# Side-chain replacements in a minibinder against a mycothiol-dependent enzyme

The target is a maleylpyruvate isomerase family mycothiol-dependent enzyme from Actinomycetes, possibly a single domain of it.

Target sequence: MHLAEVYHASRTRLMEQAANLTEAQQSAQVPATPLWTVADVYRHLTGVASDVLTGRLEGRGTPEWTAVQVASRAELGLAEVCAEWDQIAPKLEQLIHDSGFEMARACFDVWAHEQDVADALGGEGDRSDPAIPTLVASLLAMLRGNWAAHPDLPTVELVVDGDSHRYGEGEPELTLRSSGYEFVRMIISRRSKEQMLAADWTGASPSRIFDALCVFPLPEDHLADVPGDARGWARD

Starting binder sequence: MTLFEKVKAVMKNDKAEFYKLYKEYIKQKGGVDIEEFRDIISEYTGDDDYFSLEELEENYPDYFGVLMALQL

Predicted structure:
Amino acid sequence: MHLAEVYHASRTRLMEQAANLTEAQQSAQVPATPLWTVADVYRHLTGVASDVLTGRLEGRGTPEWTAVQVASRAELGLAEVCAEWDQIAPKLEQLIHDSGFEMARACFDVWAHEQDVADALGGEGDRSDPAIPTLVASLLAMLRGNWAAHPDLPTVELVVDGDSHRYGEGEPELTLRSSGYEFVRMIISRRSKEQMLAADWTGASPSRIFDALCVFPLPEDHLADVPGDARGWARD
Amino acid sequence: MTLFEKVKAVMKNDKAEFYKLYKEYIKQKGGVDIEEFRDIISEYTGDDDYFSLEELEENYPDYFGVLMALQL
Repeated sequence: MHLAEVYHASRTRLMEQAANLTEAQQSAQVPATPLWTVADVYRHLTGVASDVLTGRLEGRGTPEWTAVQVASRAELGLAEVCAEWDQIAPKLEQLIHDSGFEMARACFDVWAHEQDVADALGGEGDRSDPAIPTLVASLLAMLRGNWAAHPDLPTVELVVDGDSHRYGEGEPELTLRSSGYEFVRMIISRRSKEQMLAADWTGASPSRIFDALCVFPLPEDHLADVPGDARGWARD
Repeated sequence: MTLFEKVKAVMKNDKAEFYKLYKEYIKQKGGVDIEEFRDIISEYTGDDDYFSLEELEENYPDYFGVLMALQL
């Protein structure tokens, strides 16, 4: 699956969901982004699309950059926000198709926030989403770069959906085993440090590699989108 | 030397310093320019051929990985 198709699929599901949200659901706080309501997540996603297409990229990815996206659309209802997103998104999706490397963050952003909204509304993400292998492959490439740039890191083995990937030289000092879904959620920093430590590690403690492994600082609180006893790696 | 010139000077032999300097550079610029990145690779490798992102991943996986890390 191409990254443009990942973005399009997540946006399509989110927009269809938005058409059926009650006012209470639109106002629900999102645990993964606690400063935002569900509606604010839609404002942010629309704002990313607009800012990328118009070239407003100074400070891209910072809280200040995203806060402007939300604040600029604070007066808009969810239907108006989704109308803007629907109007501009085909151009962004074509841009992702043509230069997906440059737009990989936007694809992860929309997919991650789809999961965040599902959690906020008491649901679970689709563990069989055909996007997952594409997202996993992108993160595996990122981690190759991180280990190449930091030769002092311990050698690690990552077993994702049974497929082994090694980073570093020589024998692995530690091994992670994970499903593709849980792997993506962990690496995009949607698991707390406690949840990360509780994952299926063998060997040395993983604490030292979290900064190289995870895209953002780890959250302090557990996210509810991890299944209870049936959940893959988190047993908290 | 410009920050861009410093980035190119370290790329071949110091991936950690490349990552650090290129991250600073793209922060100033507001993001990654894929055509510019292809020019950096071409100058470093001496490869005059235009290549796709797929070819970059196949032939220069460490550089592709560093660039992916900077994107995410």

All structures and binding effects here are model predictions, and experiments might show otherwise.

## Around target Phe101 and Glu102

What happens when binder helix 5 takes two replacements, Val66 to Ile and Leu67 to Tyr?

The modelled interaction gets stronger, and this mutant becomes the parent sequence. Ile66 covers target Gly145 as valine did, while the longer Tyr67 keeps leucine's contact with target Phe101 and also reaches Glu102. Binder Ile34 and Gln71 lose touch with Phe101. The larger side chains may cover the surface better, but neither can be credited alone.

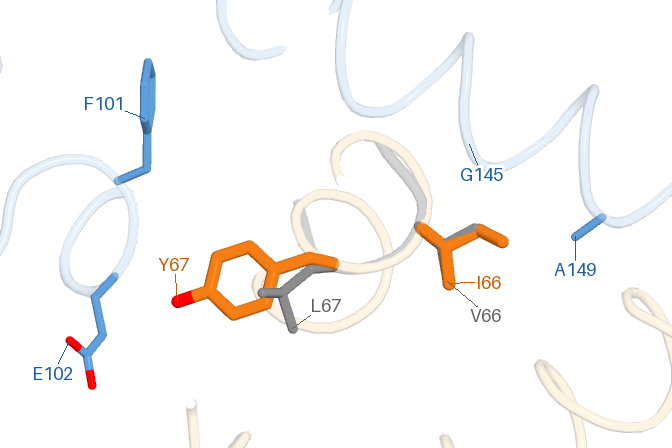
Binder Val66 to Ile and Leu67 to Tyr, old side chains in gray and new in orange, with target Phe101, Glu102, Gly145 and Ala149 in blue. Here and below, any dashes link polar atoms that lie close in one sampled model; a bond that most other predictions lack is treated as absent in the text.

How does Ile34 to Ser, in binder helix 3, fare?

It is strongly favored by the calculation and is carried forward. Isoleucine only rested against target Glu102, whereas serine also hydrogen-bonds to it. A small hydroxyl probably suits the carboxylate better than a bulky hydrocarbon does. Binder Arg38 also gains a salt bridge to Glu102, and binder Gln71 gains hydrogen bonds to the target backbone at Phe101 and Ala104.

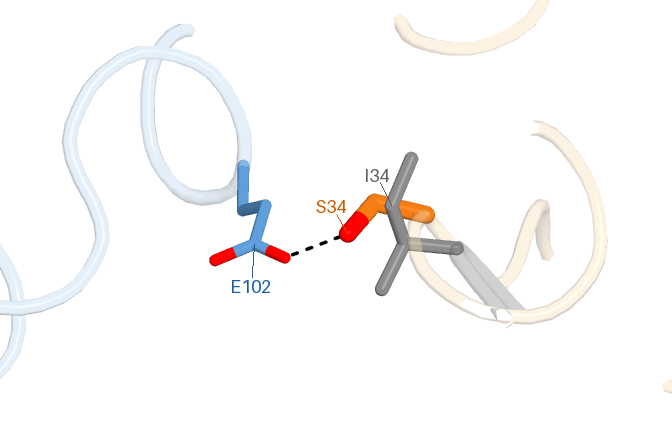
Binder Ile34 to Ser, beside target Glu102.

What does Phe64 to Ile do in binder helix 5?

The modelled interaction gets much weaker, so Phe64 stays. Its ring spans target Phe101 and Ala141, but isoleucine reaches only Phe101, suggesting that a shorter, branched side chain cannot fill this hydrophobic space. Neighboring contacts shift too, including the loss of binder Leu53's contact with target Glu102.

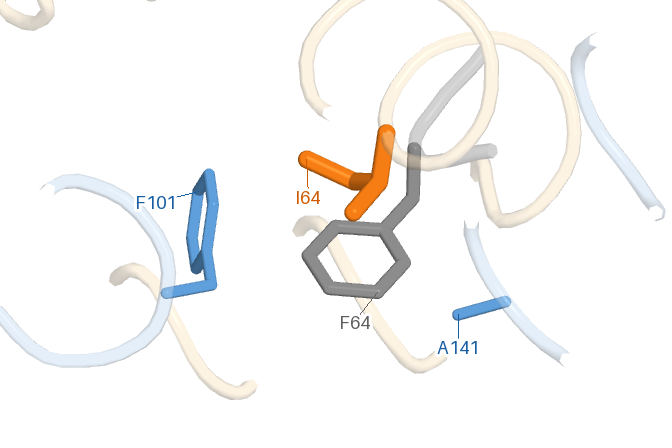
Binder Phe64 to Ile, with target Phe101 and Ala141.

What if the same helix takes Met68 to Ile and Gln71 to Leu?

The pair is predicted to be deleterious and is dropped. Ile68 keeps methionine's contacts with target Phe101, Ala141 and Met142 but misses Ser138. Leu71 lies against target Phe101 and Glu102, without an amide to make glutamine's side-chain hydrogen bonds to the target backbone. This mutant alone cannot tell us which loss matters.

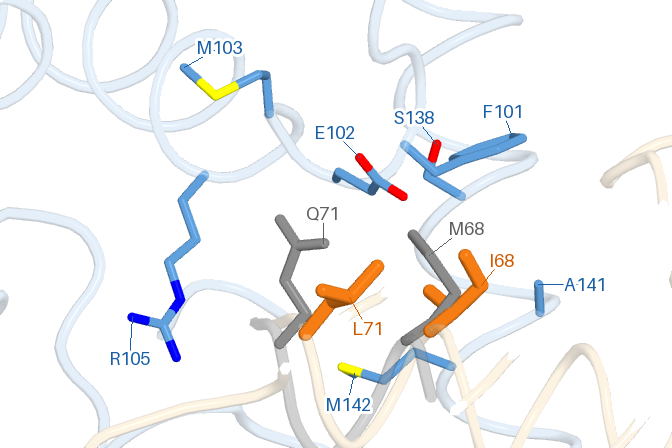
Binder Met68 to Ile and Gln71 to Leu, with target Phe101, Glu102, Arg105, Ser138 and Met142.

## Along target Gly145 to Pro151

What is the effect of Lys15 to Glu with Ala16 to Ser, both in binder helix 2?

The calculation disfavors this mutant, and the parent sequence stands. Lys15 lay against target Ala148, which glutamate hardly reaches, and Ser16 stays as peripheral as alanine was. Binder Tyr19 gains a hydrogen bond to target Asn146, while binder Gln71 loses one to target Ala104. Lysine's longer hydrocarbon stem may suit the alanine better, though the two effects are not separated.

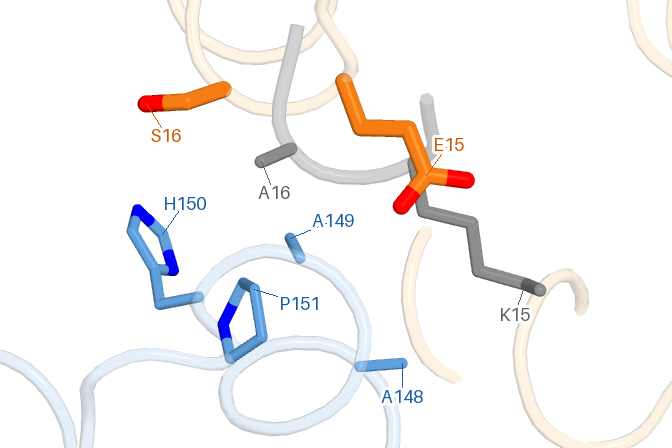
Binder Lys15 to Glu and Ala16 to Ser, with target Ala148, Ala149, His150 and Pro151.

And if binder Ala16 to Pro is the only replacement?

It is predicted to be neutral and is not kept. Proline settles against target Ala149 and Pro151, which alanine only brushes. Closer contact brings no evident gain, perhaps because proline also constrains the helical backbone.

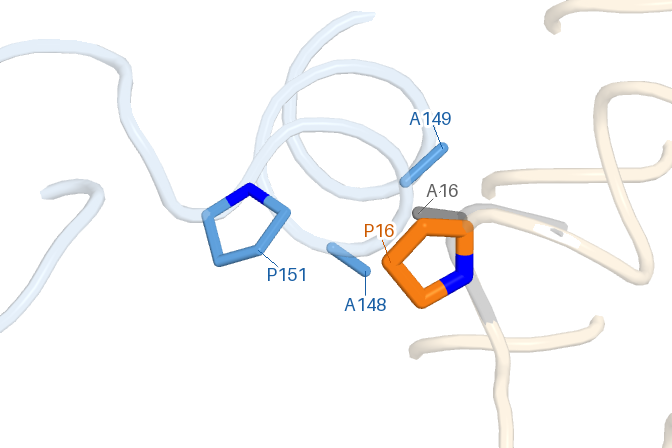
Binder Ala16 to Pro, near target Ala148, Ala149 and Pro151.

How does the binder respond to Lys15 to Ile in helix 2 plus Ile41 to Met in helix 3?

This combination is predicted to be beneficial and becomes the parent sequence. Ile15 meets target Ala148 as lysine did, plausibly giving its methyl group a better nonpolar partner. Position 41 has no lasting target contact before or after, although it could contribute through the binder's fold. Binder Glu57 now reaches target Phe101, and binder Ile66 reaches target Ala149. The gain comes even though binder Arg38 loses its salt bridge and binder Met68 leaves target Ala141.

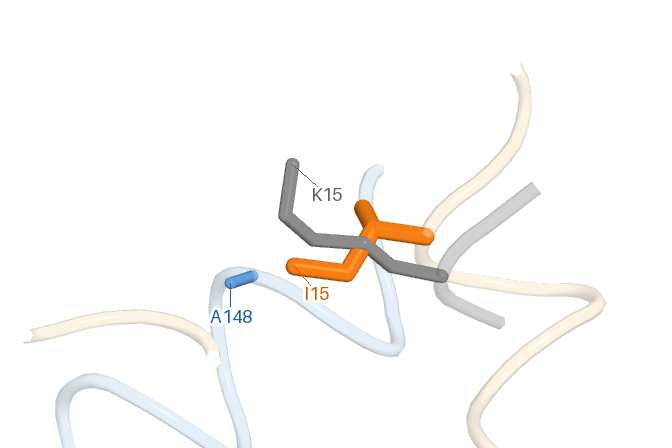
Binder Lys15 to Ile, beside target Ala148.

What follows from Glu54 to Arg in binder helix 4 together with Ile66 to Leu in helix 5?

The modelled interaction weakens, and neither replacement is retained. Arg54 only grazes target Phe101, where glutamate made contact. Leu66 still covers target Gly145 but loses Ala149, which hints that the position of the side-chain branch matters. Either change could be responsible.

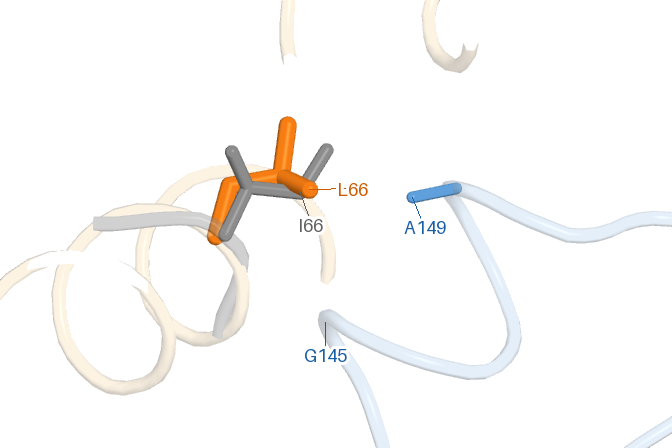
Binder Ile66 to Leu, with target Gly145 and Ala149.

## The center of the interface and its rim

What does Met68 to Ile do by itself in binder helix 5?

It is disfavored by the calculation, so methionine remains. Isoleucine keeps target Phe101 and Met142 but again falls short of Ser138. Methionine's long, flexible chain seems to fit better, and this replacement may account for the earlier result when it was paired with Gln71 to Leu.

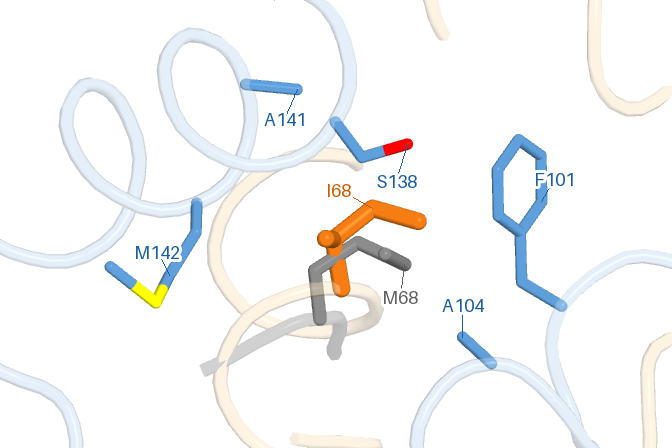
Binder Met68 to Ile, with target Phe101, Ala104, Ser138, Ala141 and Met142.

How do Phe64 to His and Gln71 to Lys fare together in that helix?

They are predicted to be strongly deleterious and are discarded. His64 loses target Phe101 and scarcely meets Ala141. Lys71 trades glutamine's hydrogen bonds to target Phe101 and Ala104 for a salt bridge with Glu102 and a backbone hydrogen bond to Arg105. Binder Pro61 and Leu72 also lose contact with target Arg144 and Arg105, respectively. A smaller, polar ring at 64 is a likely cause, given the isoleucine result there, but lysine may share the blame.

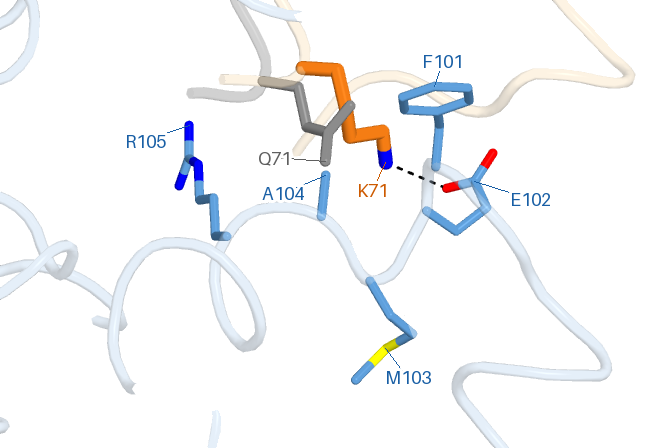
Binder Gln71 to Lys, with target Phe101 through Arg105.

What happens when binder Ala16 to Pro is paired with Asp47 to Ser, in a loop?

The modelled interaction is essentially unchanged, and the parent sequence is kept. Proline again closes up to target Ala149 and Pro151, while neither side chain at 47 holds a target contact. This agrees with the result for proline alone.

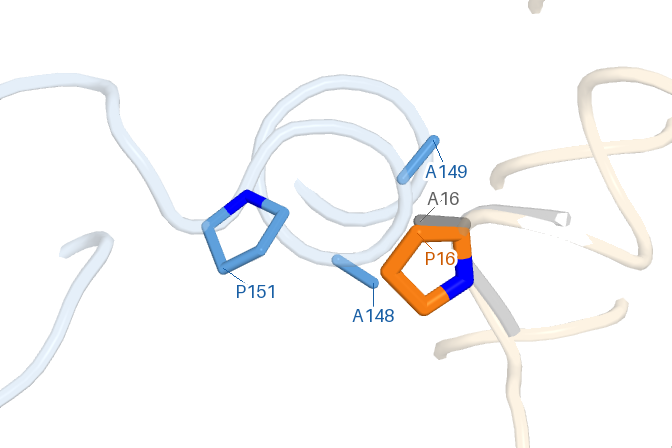
Binder Ala16 to Pro, alongside target Ala148, Ala149 and Pro151.

What about Ser34 to Phe in binder helix 3 with Met68 to Ala in helix 5?

The calculation strongly disfavors the mutant, and it is set aside. Phe34 has no hydroxyl and bonds to target Glu102 only through backbone. Ala68 touches target Phe101 and Ala141 but gives up Ser138 and Met142. Both changes plausibly hurt, since isoleucine also fares worse than the parent residue at each position. New hydrogen bonds from binder Tyr19 and Gly30 to target Asn146 and Arg60 do not make up the difference.

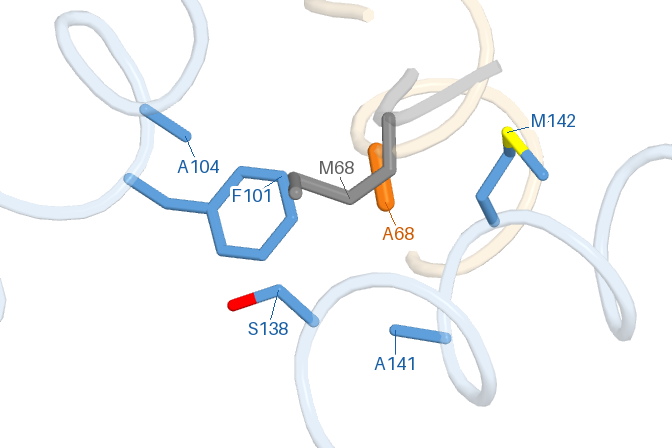
Binder Met68 to Ala, with target Phe101, Ser138, Ala141 and Met142.

How do Ile15 to Val in binder helix 2 and Glu57 to Lys in helix 4 affect the design?

The modelled interaction gets weaker, so neither goes forward. Val15 still touches target Ala148, and Lys57 still touches target Phe101, so their own contacts do not explain the result. Binder Ile66 does lose target Ala149, which may contribute.

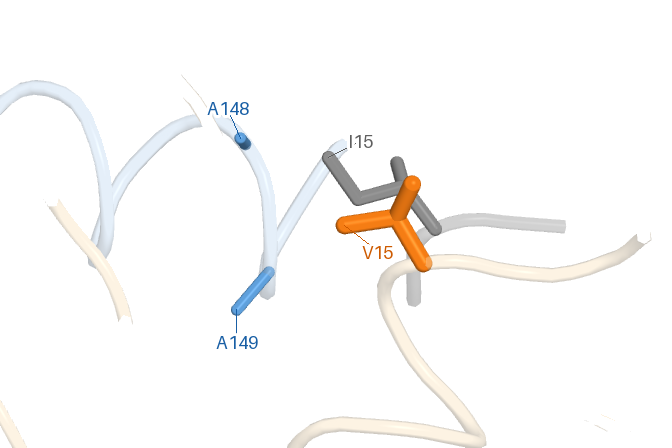
Binder Ile15 to Val, with target Ala148 and Ala149.

What comes of Pro61 to Ala and Tyr67 to Phe, both in binder helix 5?

The pair is strongly disfavored by the calculation and is not adopted. In the parent sequence, Pro61 rests on target Arg144, and Tyr67 by now only skims target Phe101 and Glu102. The mutant cannot be placed reliably on the target, so its contacts offer no explanation. Proline may help shape the helix, but that is conjecture.

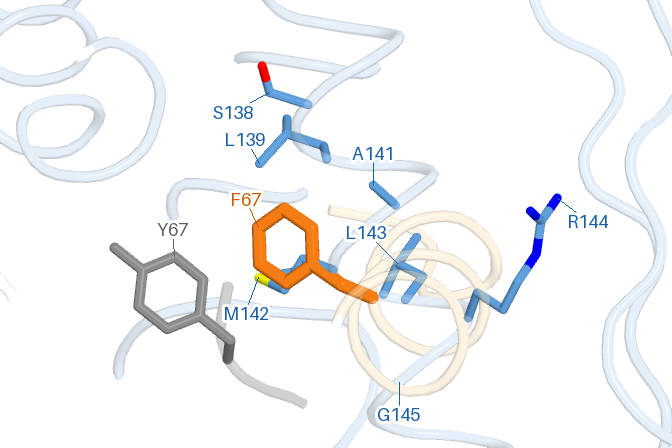
Binder Tyr67 to Phe, with the mutant overlaid on the parent's pose and target Ser138 through Gly145 shown.

What does Gln71 to Leu do alone in binder helix 5?

It is predicted to be neutral, and glutamine stays. Leucine keeps the contact with target Glu102 but loses the hydrogen bonds to the backbone of Phe101 and Ala104. Those bonds apparently add little net benefit, perhaps because an amide must shed water to form them. This further implicates Met68 to Ile in the mutant that combined the two.

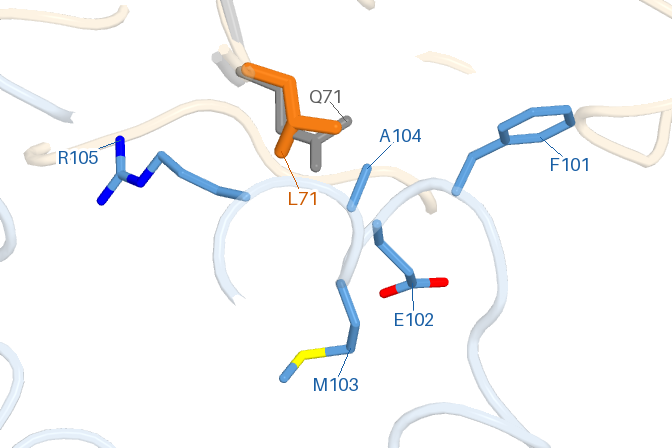
Binder Gln71 to Leu, with target Phe101 through Arg105.

## The interface as a whole

The best design carries Lys15 to Ile, Ile34 to Ser, Ile41 to Met, Val66 to Ile and Leu67 to Tyr. Its modelled interaction is much stronger than the starting binder's, and its interface is predicted with confidence.

Final binder sequence: MTLFEKVKAVMKNDIAEFYKLYKEYIKQKGGVDSEEFRDIMSEYTGDDDYFSLEELEENYPDYFGIYMALQL

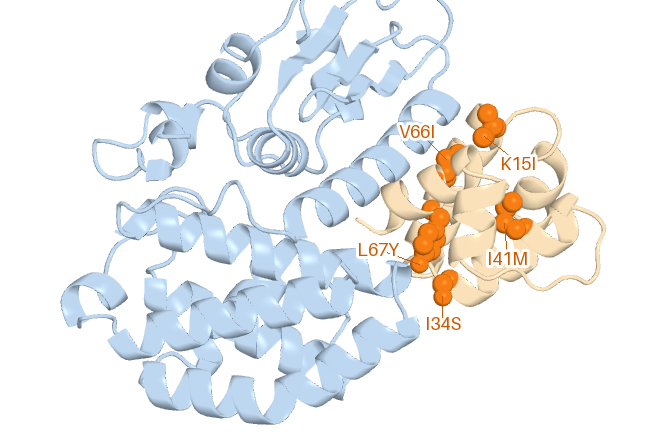
The final complex, with the target in pale blue, the binder in pale orange and side chains that differ from the start as orange spheres.

The predictions favor broad hydrophobic coverage of target Phe101, Ala141 and Met142, supplied by a phenylalanine ring at binder position 64 and a long methionine at 68. Binder Leu53 and Leu72 extend this surface, though neither is varied here. Beside target Glu102, a small hydrogen-bonding serine at 34 gives the clearest single gain. Isoleucines at 15 and 66 appear to suit target Gly145, Ala148 and Ala149, and binder Pro61 and Tyr67 are best left in place, but this evidence comes from paired replacements.

The predictions disfavor shorter or branched side chains at 64 and 68, and bulky hydrophobic ones at 34. They tolerate proline at 16 and leucine at 71, so an extra contact or hydrogen bond is not in itself a reason to expect tighter binding.